A Helical Minibinder Against a Plasmid Stabilization Protein

The binder covered a patch of β-strands on a plasmid stabilization protein from Gammaproteobacteria, together with a neighbouring acidic loop and the edge of a helix. The strands offered aliphatic and aromatic side chains, with charged groups around them. All structures and binding effects described here were computed and should not be taken as experimental findings.

Target sequence: MVIVWSKPAREDLHSIHQFIARDSKLYANRVTQDILAKVDVLATMPRLGRTVSEIGEENVREIGMYSYRILYELIGETVYIHGVIHKRRDFKHEDLQR

Starting sequence of the 90-residue binder: QSEEARRADLRQVALIFERVLKFRLEHAAKSEGVETEEAEQLRKKLLKKGEKVAKALEEGKITIKQARKLFKKLRKKYEKKVKELKKEQQ

Backbone model:
């Protein structure tokens, strides 16, 4: 399947990189590269994630990486990336290693 | 669970609903070849209604199940209009 990044999802990833880079550019690069690599797996394993229970639709799915939710949708031969959003603010720091 | 945590959860759910709605409305018009001014105006109107539903969900005035139903109605209303517009092109 083909991976397509939405404009909001690209903006999410850029914002994540900028936020982390305030403390460490090396870590910011690692996090964003790990997210990109996780998304690339969806091209061959599009159902690796779980359904977004709030939406309740089979083709609207998510996978986790660090403290982020990577939201995507399966439509035709496309994996559409809706966004990369931070888990709730009350998550402990160690949850970022998911 | 604290009220702040509940609101943060609901805000994230509302964000997800709004992004999915926006994509599905754009996809519907594109896939049917009816990216007209009339389709765009209705899309903008329905996205504004989606913002109101999202806000009501975030404020706890409606449930997630109610929000899901309302977002589905918005999507279906647009899809019906897109099909009507495609029929008029023929």
């Amino acid at each position: 399947m083909v991976i397509v990044w939405s404009k909001p999802a690209r903006e999410d990833l850029h914002s994540i990189h900028q936020f982390i880079a305030r403390d460490s550019k090396l870590y910011a690069n690692r996090v964003t590269q790990d997210i990109l690599a996780k998304v690339d797996v969806l091209a061959t394993m599009p159902r690796l994630g779980r359904t977004v229970s709030e939406i309740g639709e089979e083709n609207v799915r998510e996978i986790g990486m660090y403290s982020y939710r990577i939201l995507y949708e399966l439509i035709g031969e496309t994996v559409y990336i809706h966004g990369v959003i931070h888990k709730r603010r009350d998550f402990k720091h160690e949850d970022l290693q998911r | 669970q604290s009220e702040e945590a509940r609101r943060a959860d609901l805000r994230q759910v509302a964000l997800i609903f709004e992004r999915v709605l926006k994509f599905r409305l754009e996809h519907a018009a594109k896939s049917e070849g009816v990216e007209t001014e009339e389709a765009e105006q209705l899309r903008k109107k329905l996205l504004k209604k989606g913002e109101k539903v999202a806000k009501a969900l975030e404020e706890g005035k409606i449930t997630i199940k109610q929000a899901r139903k309302l977002f589905k109605k918005l999507r279906k209303k647009y899809e019906k209009k897109v099909k009507e517009l495609k029929k008029e092109q023929q």

The binder's first helix supplied most of the starting interface, laying Ile16, Phe17, Val20 and Phe23 against the target among several polar side chains. From its third helix, Arg68 reached the acidic loop. Each step mutated the working design, meaning the best binder so far, and was compared with it. Mutations were carried forward only when the prediction improved.

1. With Gln1→Glu/Phe23→Trp in place, the binder was predicted to underperform the working design. Its Glu1 gained a salt bridge to target Arg89. Trp23 still lay against target Ile75, Tyr80 and His82 but lost Glu73, and binder Ile16 lost target Val52. The larger ring may have fitted less well, although neither mutation was tested alone.

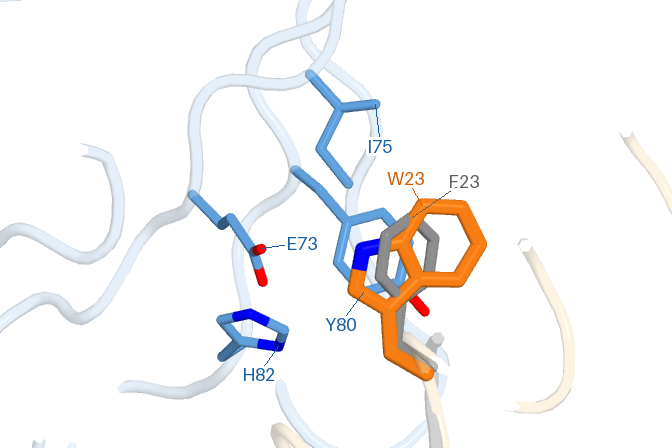
Phe23→Trp is shown with the old side chain in gray, the new one in orange, and target Glu73, Ile75, Tyr80 and His82 in blue. The close-ups each come from a single predicted structure, whose polar contacts are dashed; the text counts only contacts that most of the models share.

2. Val13→Asn/Arg68→Tyr likely disfavored complex formation in the model. Binder Arg68 had hydrogen-bonded to the backbone of target Ser53, Glu54 and Ile55, whereas tyrosine engaged only Glu57. Binder Asn13 kept valine's contact with target Glu54. The probable cost was the arginine, whose guanidinium group can donate to several carbonyls at once, as a hydroxyl cannot.

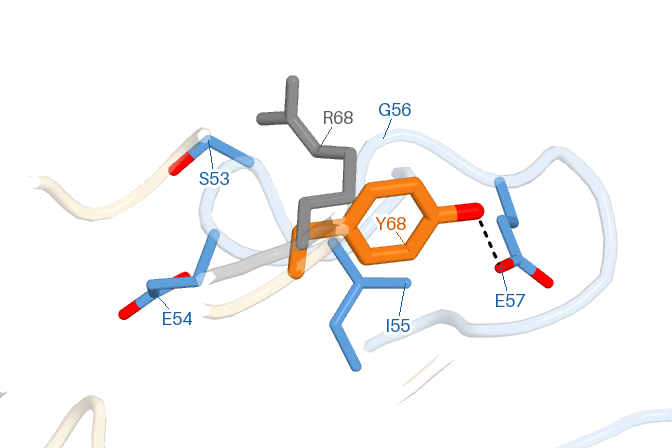
Arg68→Tyr is shown beside the target loop from Ser53 to Glu57.

3. Under Ile16→Gln/Arg68→Trp, the predicted affinity moved sharply downward. Binder Gln16 bonded to the backbone of target His82 but gave up Val52 and Ile55, while Trp68 traded backbone hydrogen bonds for packing. The binder shifted, and new salt bridges from its Lys72 and Arg75 did not compensate. Placing an amide among hydrocarbons and losing the arginine may both have contributed.

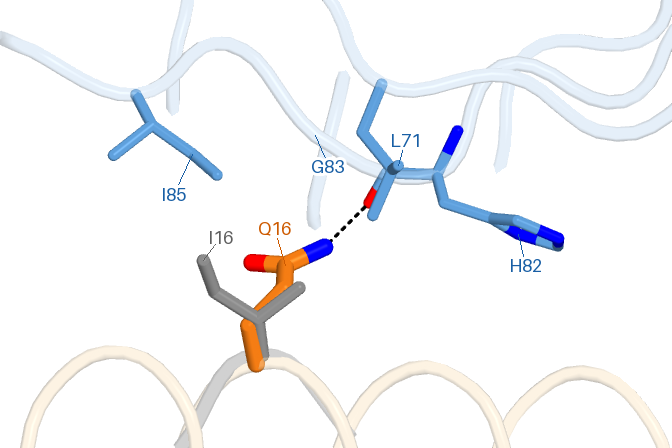
Ile16→Gln is shown near target Leu71, His82 and Ile85, with the old binder laid onto the new pose.

4. The Glu18→Leu/Leu21→Phe form of the binder was predicted to grip the target more tightly, and it became the working design. Neither position made a lasting target contact before or after, and binder Asp9 and Ile16 even lost some packing. The contacts therefore did not explain the gain. Better packing within the binder itself was one possibility.

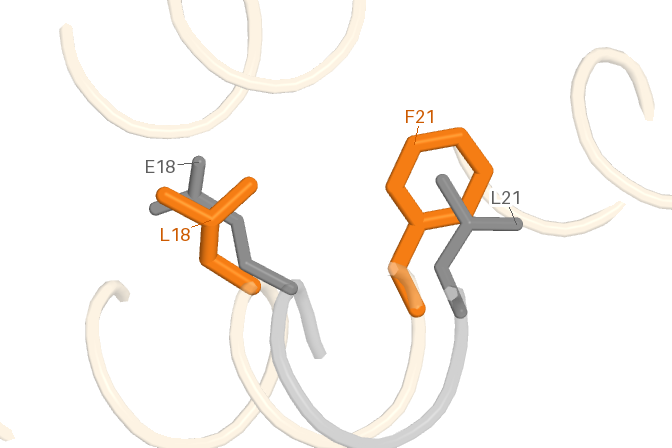
Glu18→Leu/Leu21→Phe is shown with no target residue near enough to draw.

5. The modelled interface of Val20→Tyr/Arg68→His was far worse than that of the working design. Binder Tyr20 reached beyond target His82 to Val60, Glu73 and the backbone of Tyr72. The shorter His68 bonded to the backbone of target Ile55 in place of Ser53 and Glu54. Crowding by tyrosine, a poorer hold on the loop, or both may have outweighed the added contacts.

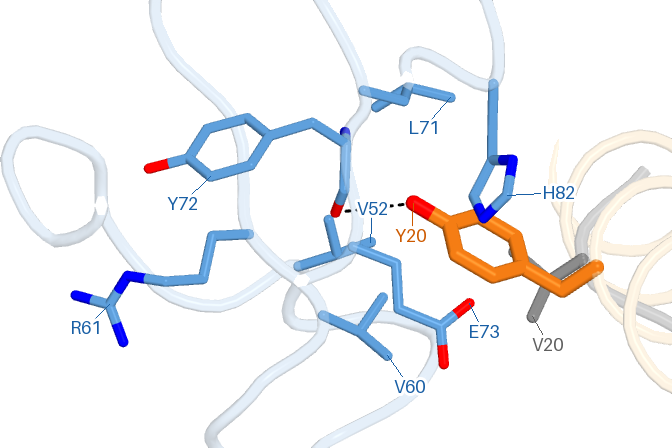
Val20→Tyr is shown among target Val60, Tyr72, Glu73 and His82.

6. The Leu15→Phe/Ile64→Leu variant's predicted affinity increased, and both mutations joined the working design. The old side chains had only grazed the target. Now, in a shifted pose, Phe15 on the first helix rested against target Ile85, and Leu64 on the third against target Glu54. This closer nonpolar fit plausibly outweighed the contact lost between binder Phe23 and target Ile75.

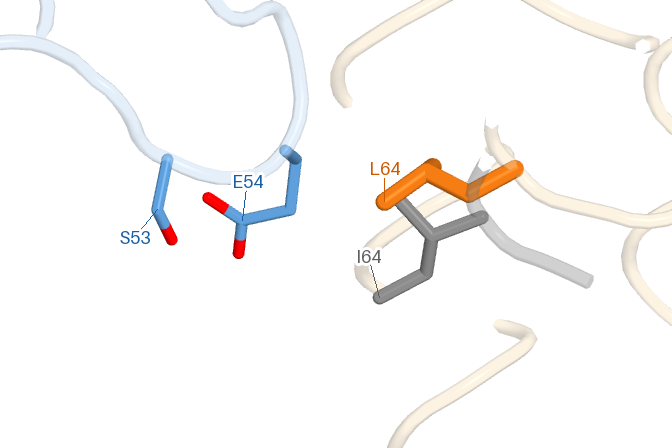
Ile64→Leu is shown beside target Ser53 and Glu54.

7. With Leu47→Val/Leu64→Ile in place, the binder appeared to match the working design in the model. Position 47, on its second helix, stayed out of the interface. Restoring Ile64 loosened the contact with target Glu54, and binder Arg68 lost its bond to target Ser53. That this cost nothing evident suggested that Phe15 had mattered more in step 6.

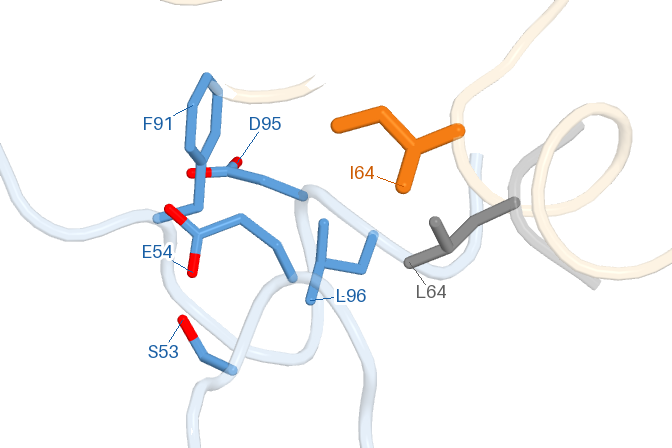
Leu64→Ile is shown with target Ser53, Glu54 and Phe91.

8. Gln1→Leu/Ala8→Lys was predicted to leave complex formation essentially unaffected. Binder Leu1 picked up a contact with target Asp95, while Lys8 lost alanine's glancing contact with target Arg88. Chain ends are often mobile, which may explain why the new contact brought no benefit.

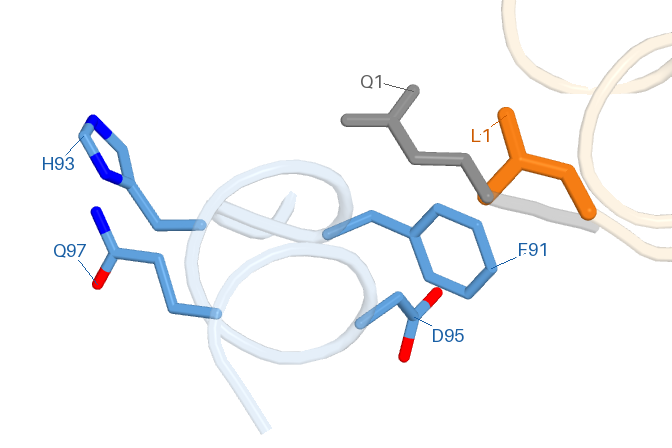
Gln1→Leu is shown near target Phe91, His93, Asp95 and Gln97.

9. Under Ala8→Trp/Phe17→Lys, the computed affinity moved downward. Binder Trp8 found no stable partner. Phe17 had covered target Glu54 and Ile55, but lysine offered only a hydrogen bond to the Glu54 backbone. Binder Leu64 and Arg68 also lost contacts with this loop, suggesting that a nonpolar residue at position 17 helped seat it against both helices.

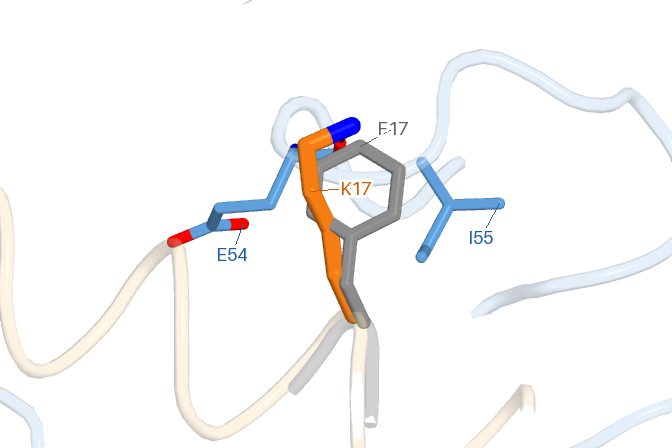
Phe17→Lys is shown beside target Glu54 and Ile55.

10. The Gln12→Leu/His27→Trp form was predicted to grip the target far less tightly. Binder Gln12 had hydrogen-bonded to target Arg69 and the backbone of His86, whereas leucine merely touched Ile85. Binder Trp27 kept target Ile75 but lost histidine's packing and hydrogen bond with Tyr80. Polar contacts thus disappeared at both ends of the binding stretch, and their costs could not be separated.

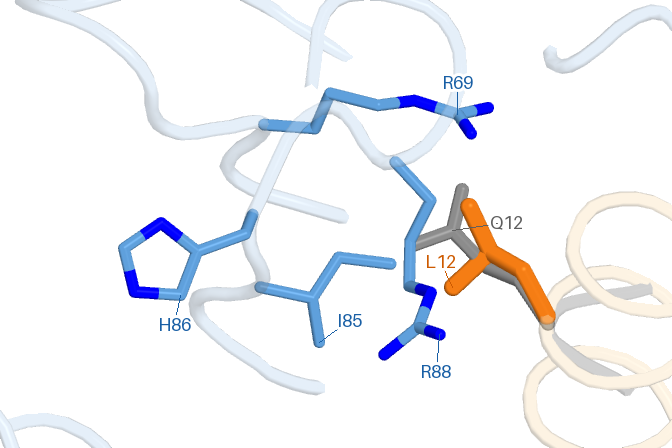
Gln12→Leu is shown with target Arg69, Ile85, His86 and Arg88.

11. For Ala8→Trp/Ile16→Pro, the computed interface was much poorer than that of the working design. Binder Trp8 met target Arg88 and Arg89, and Pro16 kept isoleucine's partners, but binder Gln12 lost target Arg69, Ile85 and Arg88. Proline lacks the backbone hydrogen that a helix needs, so it probably distorted the main binding helix.

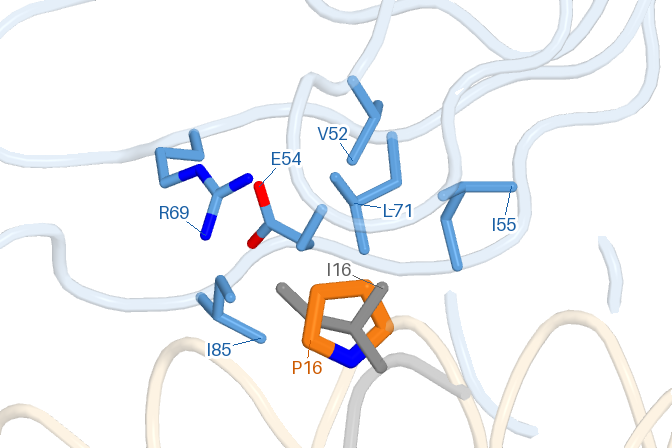
Ile16→Pro is shown among target Glu54, Ile55, Leu71 and Ile85.

12. The Gln1→Ser/Ala8→Glu variant's predicted affinity was maintained. Binder Ser1 stayed free of the target, and Glu8, like alanine, only brushed target Arg88. Opposite charges lay near each other here without forming a salt bridge.

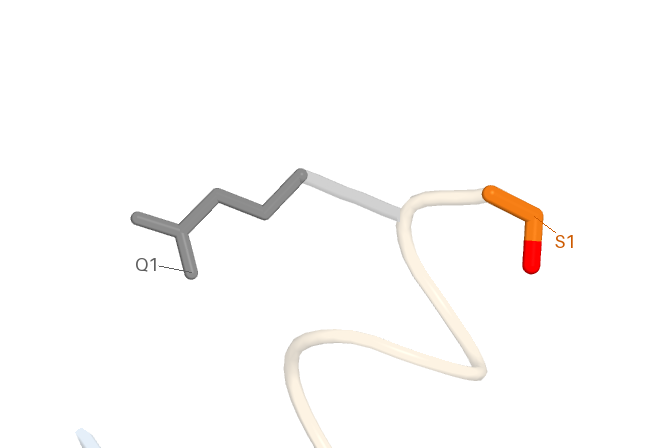
Gln1→Ser is shown with the old binder laid onto the new pose and no target residue close enough to draw.

13. With Ser2→Glu/Ile16→Val in place, the binder was expected to perform about as well as the working design. Its position 2 remained outside the interface. Val16 lost target Ile85 but held Ile55 and Leu71, so a smaller β-branched hydrocarbon apparently sufficed.

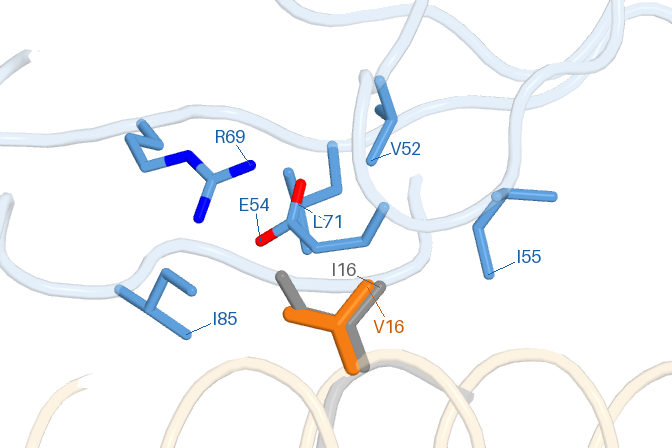
Ile16→Val is shown among target Ile55, Leu71 and Ile85.

14. Ile16→Leu/Arg24→His likely disfavored formation of the modelled complex. Binder Leu16 kept target Leu71 and Ile85 but lost Ile55, which valine had retained. Binder Arg24 had formed salt bridges with target Glu57 and Glu73, whereas the shorter, mostly neutral histidine only touched and hydrogen-bonded to Glu73. Either the altered branching or the lost charge could have been responsible.

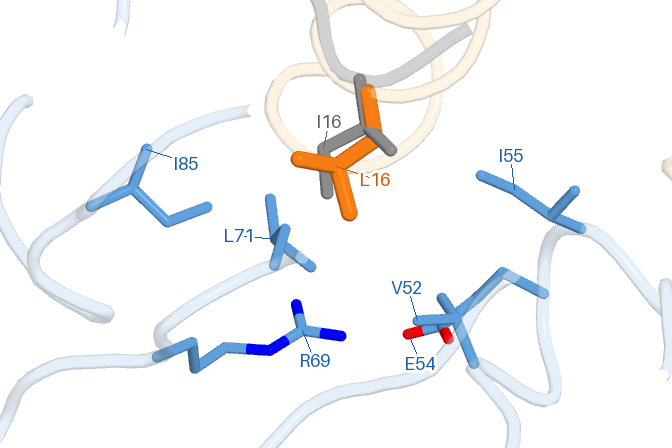
Ile16→Leu is shown with target Ile55, Leu71 and Ile85.

15. Under Ala5→Met/Arg19→Asn, the predicted affinity fell steeply. Binder Arg19 had lain against target Pro8 and His82, paired with Asp12, and bonded to the His82 backbone. Asparagine did none of this, and position 5 engaged the target in neither form. The likeliest cause was the loss of a long, charged side chain that bridged the target's helix and strands.

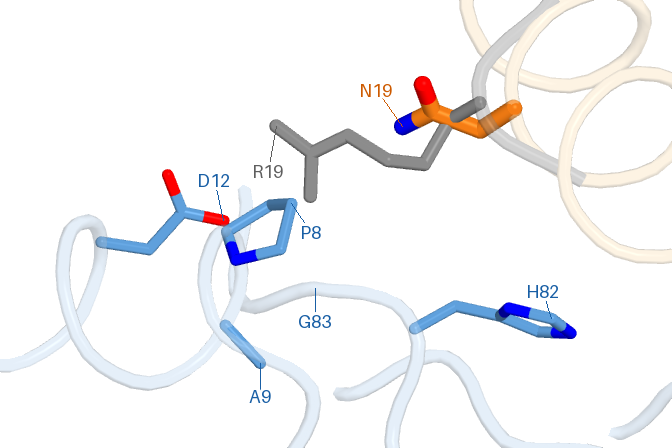
Arg19→Asn is shown near target Pro8, Asp12 and His82.

16. The Asp9→Asn/Phe23→Ser form held the target less tightly in the model. Binder Asn9 gave up only a faint contact with target Arg88. Ser23 hydrogen-bonded to target Tyr80 and His82 but no longer packed against Tyr80, and binder Gln12 and Leu64 lost contacts too. The new polar bonds seemed a poor exchange for an aromatic ring.

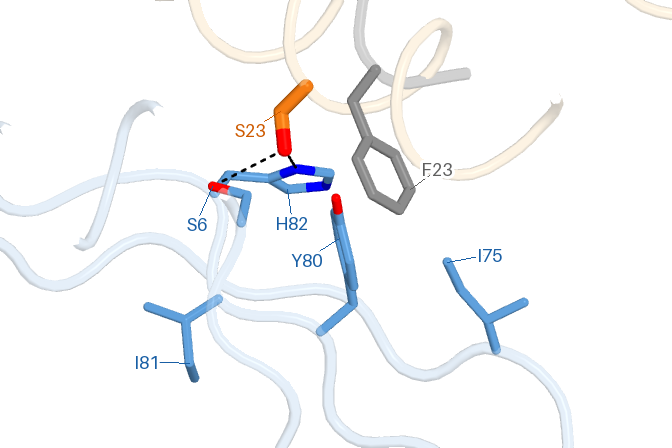
Phe23→Ser is shown beside target Ile75, Tyr80 and His82.

17. The predicted interface of Phe23→Met/His27→Trp was far worse than that of the working design. Both residues kept their packing partners, but the hydrogen bond from binder position 27 to target Tyr80 vanished, and binder Leu64 left target Glu54. Trp27 had also accompanied the large decline in step 10, which implicated it without isolating it.

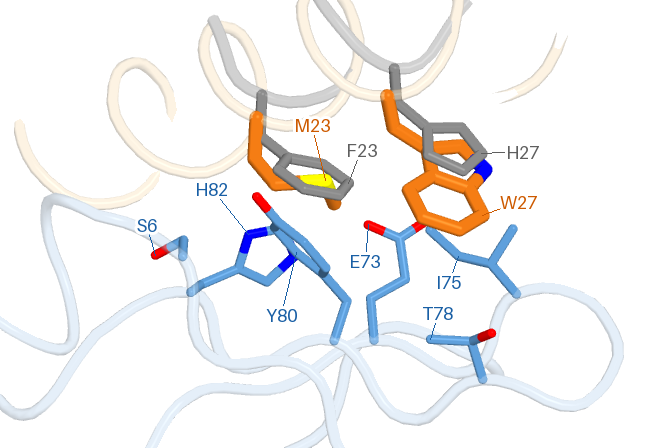
Phe23→Met/His27→Trp is shown against target Ile75, Tyr80 and His82.

18. The Gln12→Ser/Phe17→Val variant's computed affinity was about unchanged. The pose shifted, and binder Ser12 exchanged all of glutamine's contacts for one with target Phe91. Val17 still covered target Glu54 and Ile55, and binder Ile16 and Val20 gained packing on that loop. The hydrogen bonds of Gln12 thus seemed replaceable, at least in this pose.

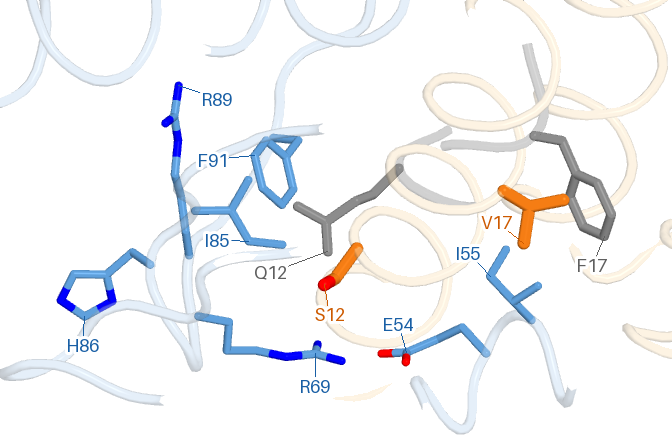
Gln12→Ser/Phe17→Val is shown with target Glu54, Ile55, Arg69 and Phe91.

The best design overall was that of step 6, which carried Leu15→Phe/Glu18→Leu/Leu21→Phe/Ile64→Leu. It was predicted to bind far better than the starting design, and its interface was modelled with confidence.

Final sequence: QSEEARRADLRQVAFIFLRVFKFRLEHAAKSEGVETEEAEQLRKKLLKKGEKVAKALEEGKITLKQARKLFKKLRKKYEKKVKELKKEQQ

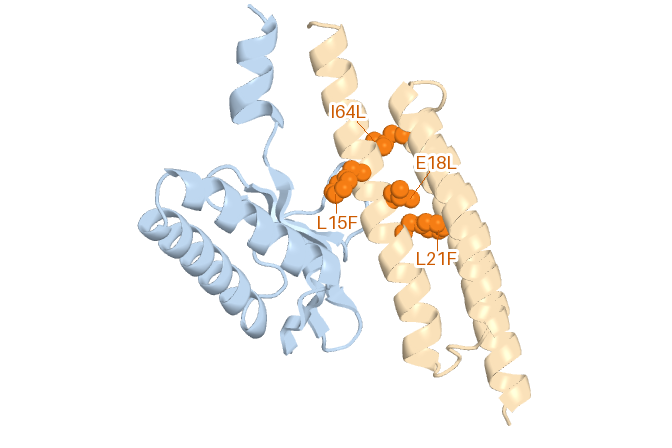
The whole final complex is shown with the target in pale blue, the binder in pale orange, and side chains that differ from the start as orange spheres.

The predictions favored a binder with an unbroken first helix and a nonpolar central face. Its position 16 suited isoleucine or valine against target Ile55 and Leu71, and position 17 suited phenylalanine or valine against the acidic loop. Binder Phe15 covered target Ile85, a compact Val20 met target His82, and Phe23 lay on target Tyr80 and His82. The binder's Leu18 and Phe21 were favored as a pair despite making no lasting target contact, while position 64 accepted leucine or isoleucine.

Around this face, the predictions favored three binder arginines: Arg19 for target Asp12 and His82, Arg24 for target Glu57 and Glu73, and Arg68 for the loop backbone. Binder His27 supplied a hydrogen bond to target Tyr80, whereas position 12 tolerated serine and the amino terminus tolerated several changes. Because mutations came in pairs, the preferences at single positions remained inferences. The variants to avoid were those that replaced these arginines, put proline at binder position 16, made positions 16, 17 or 23 polar, or placed bulkier aromatic rings at positions 20, 23 or 27.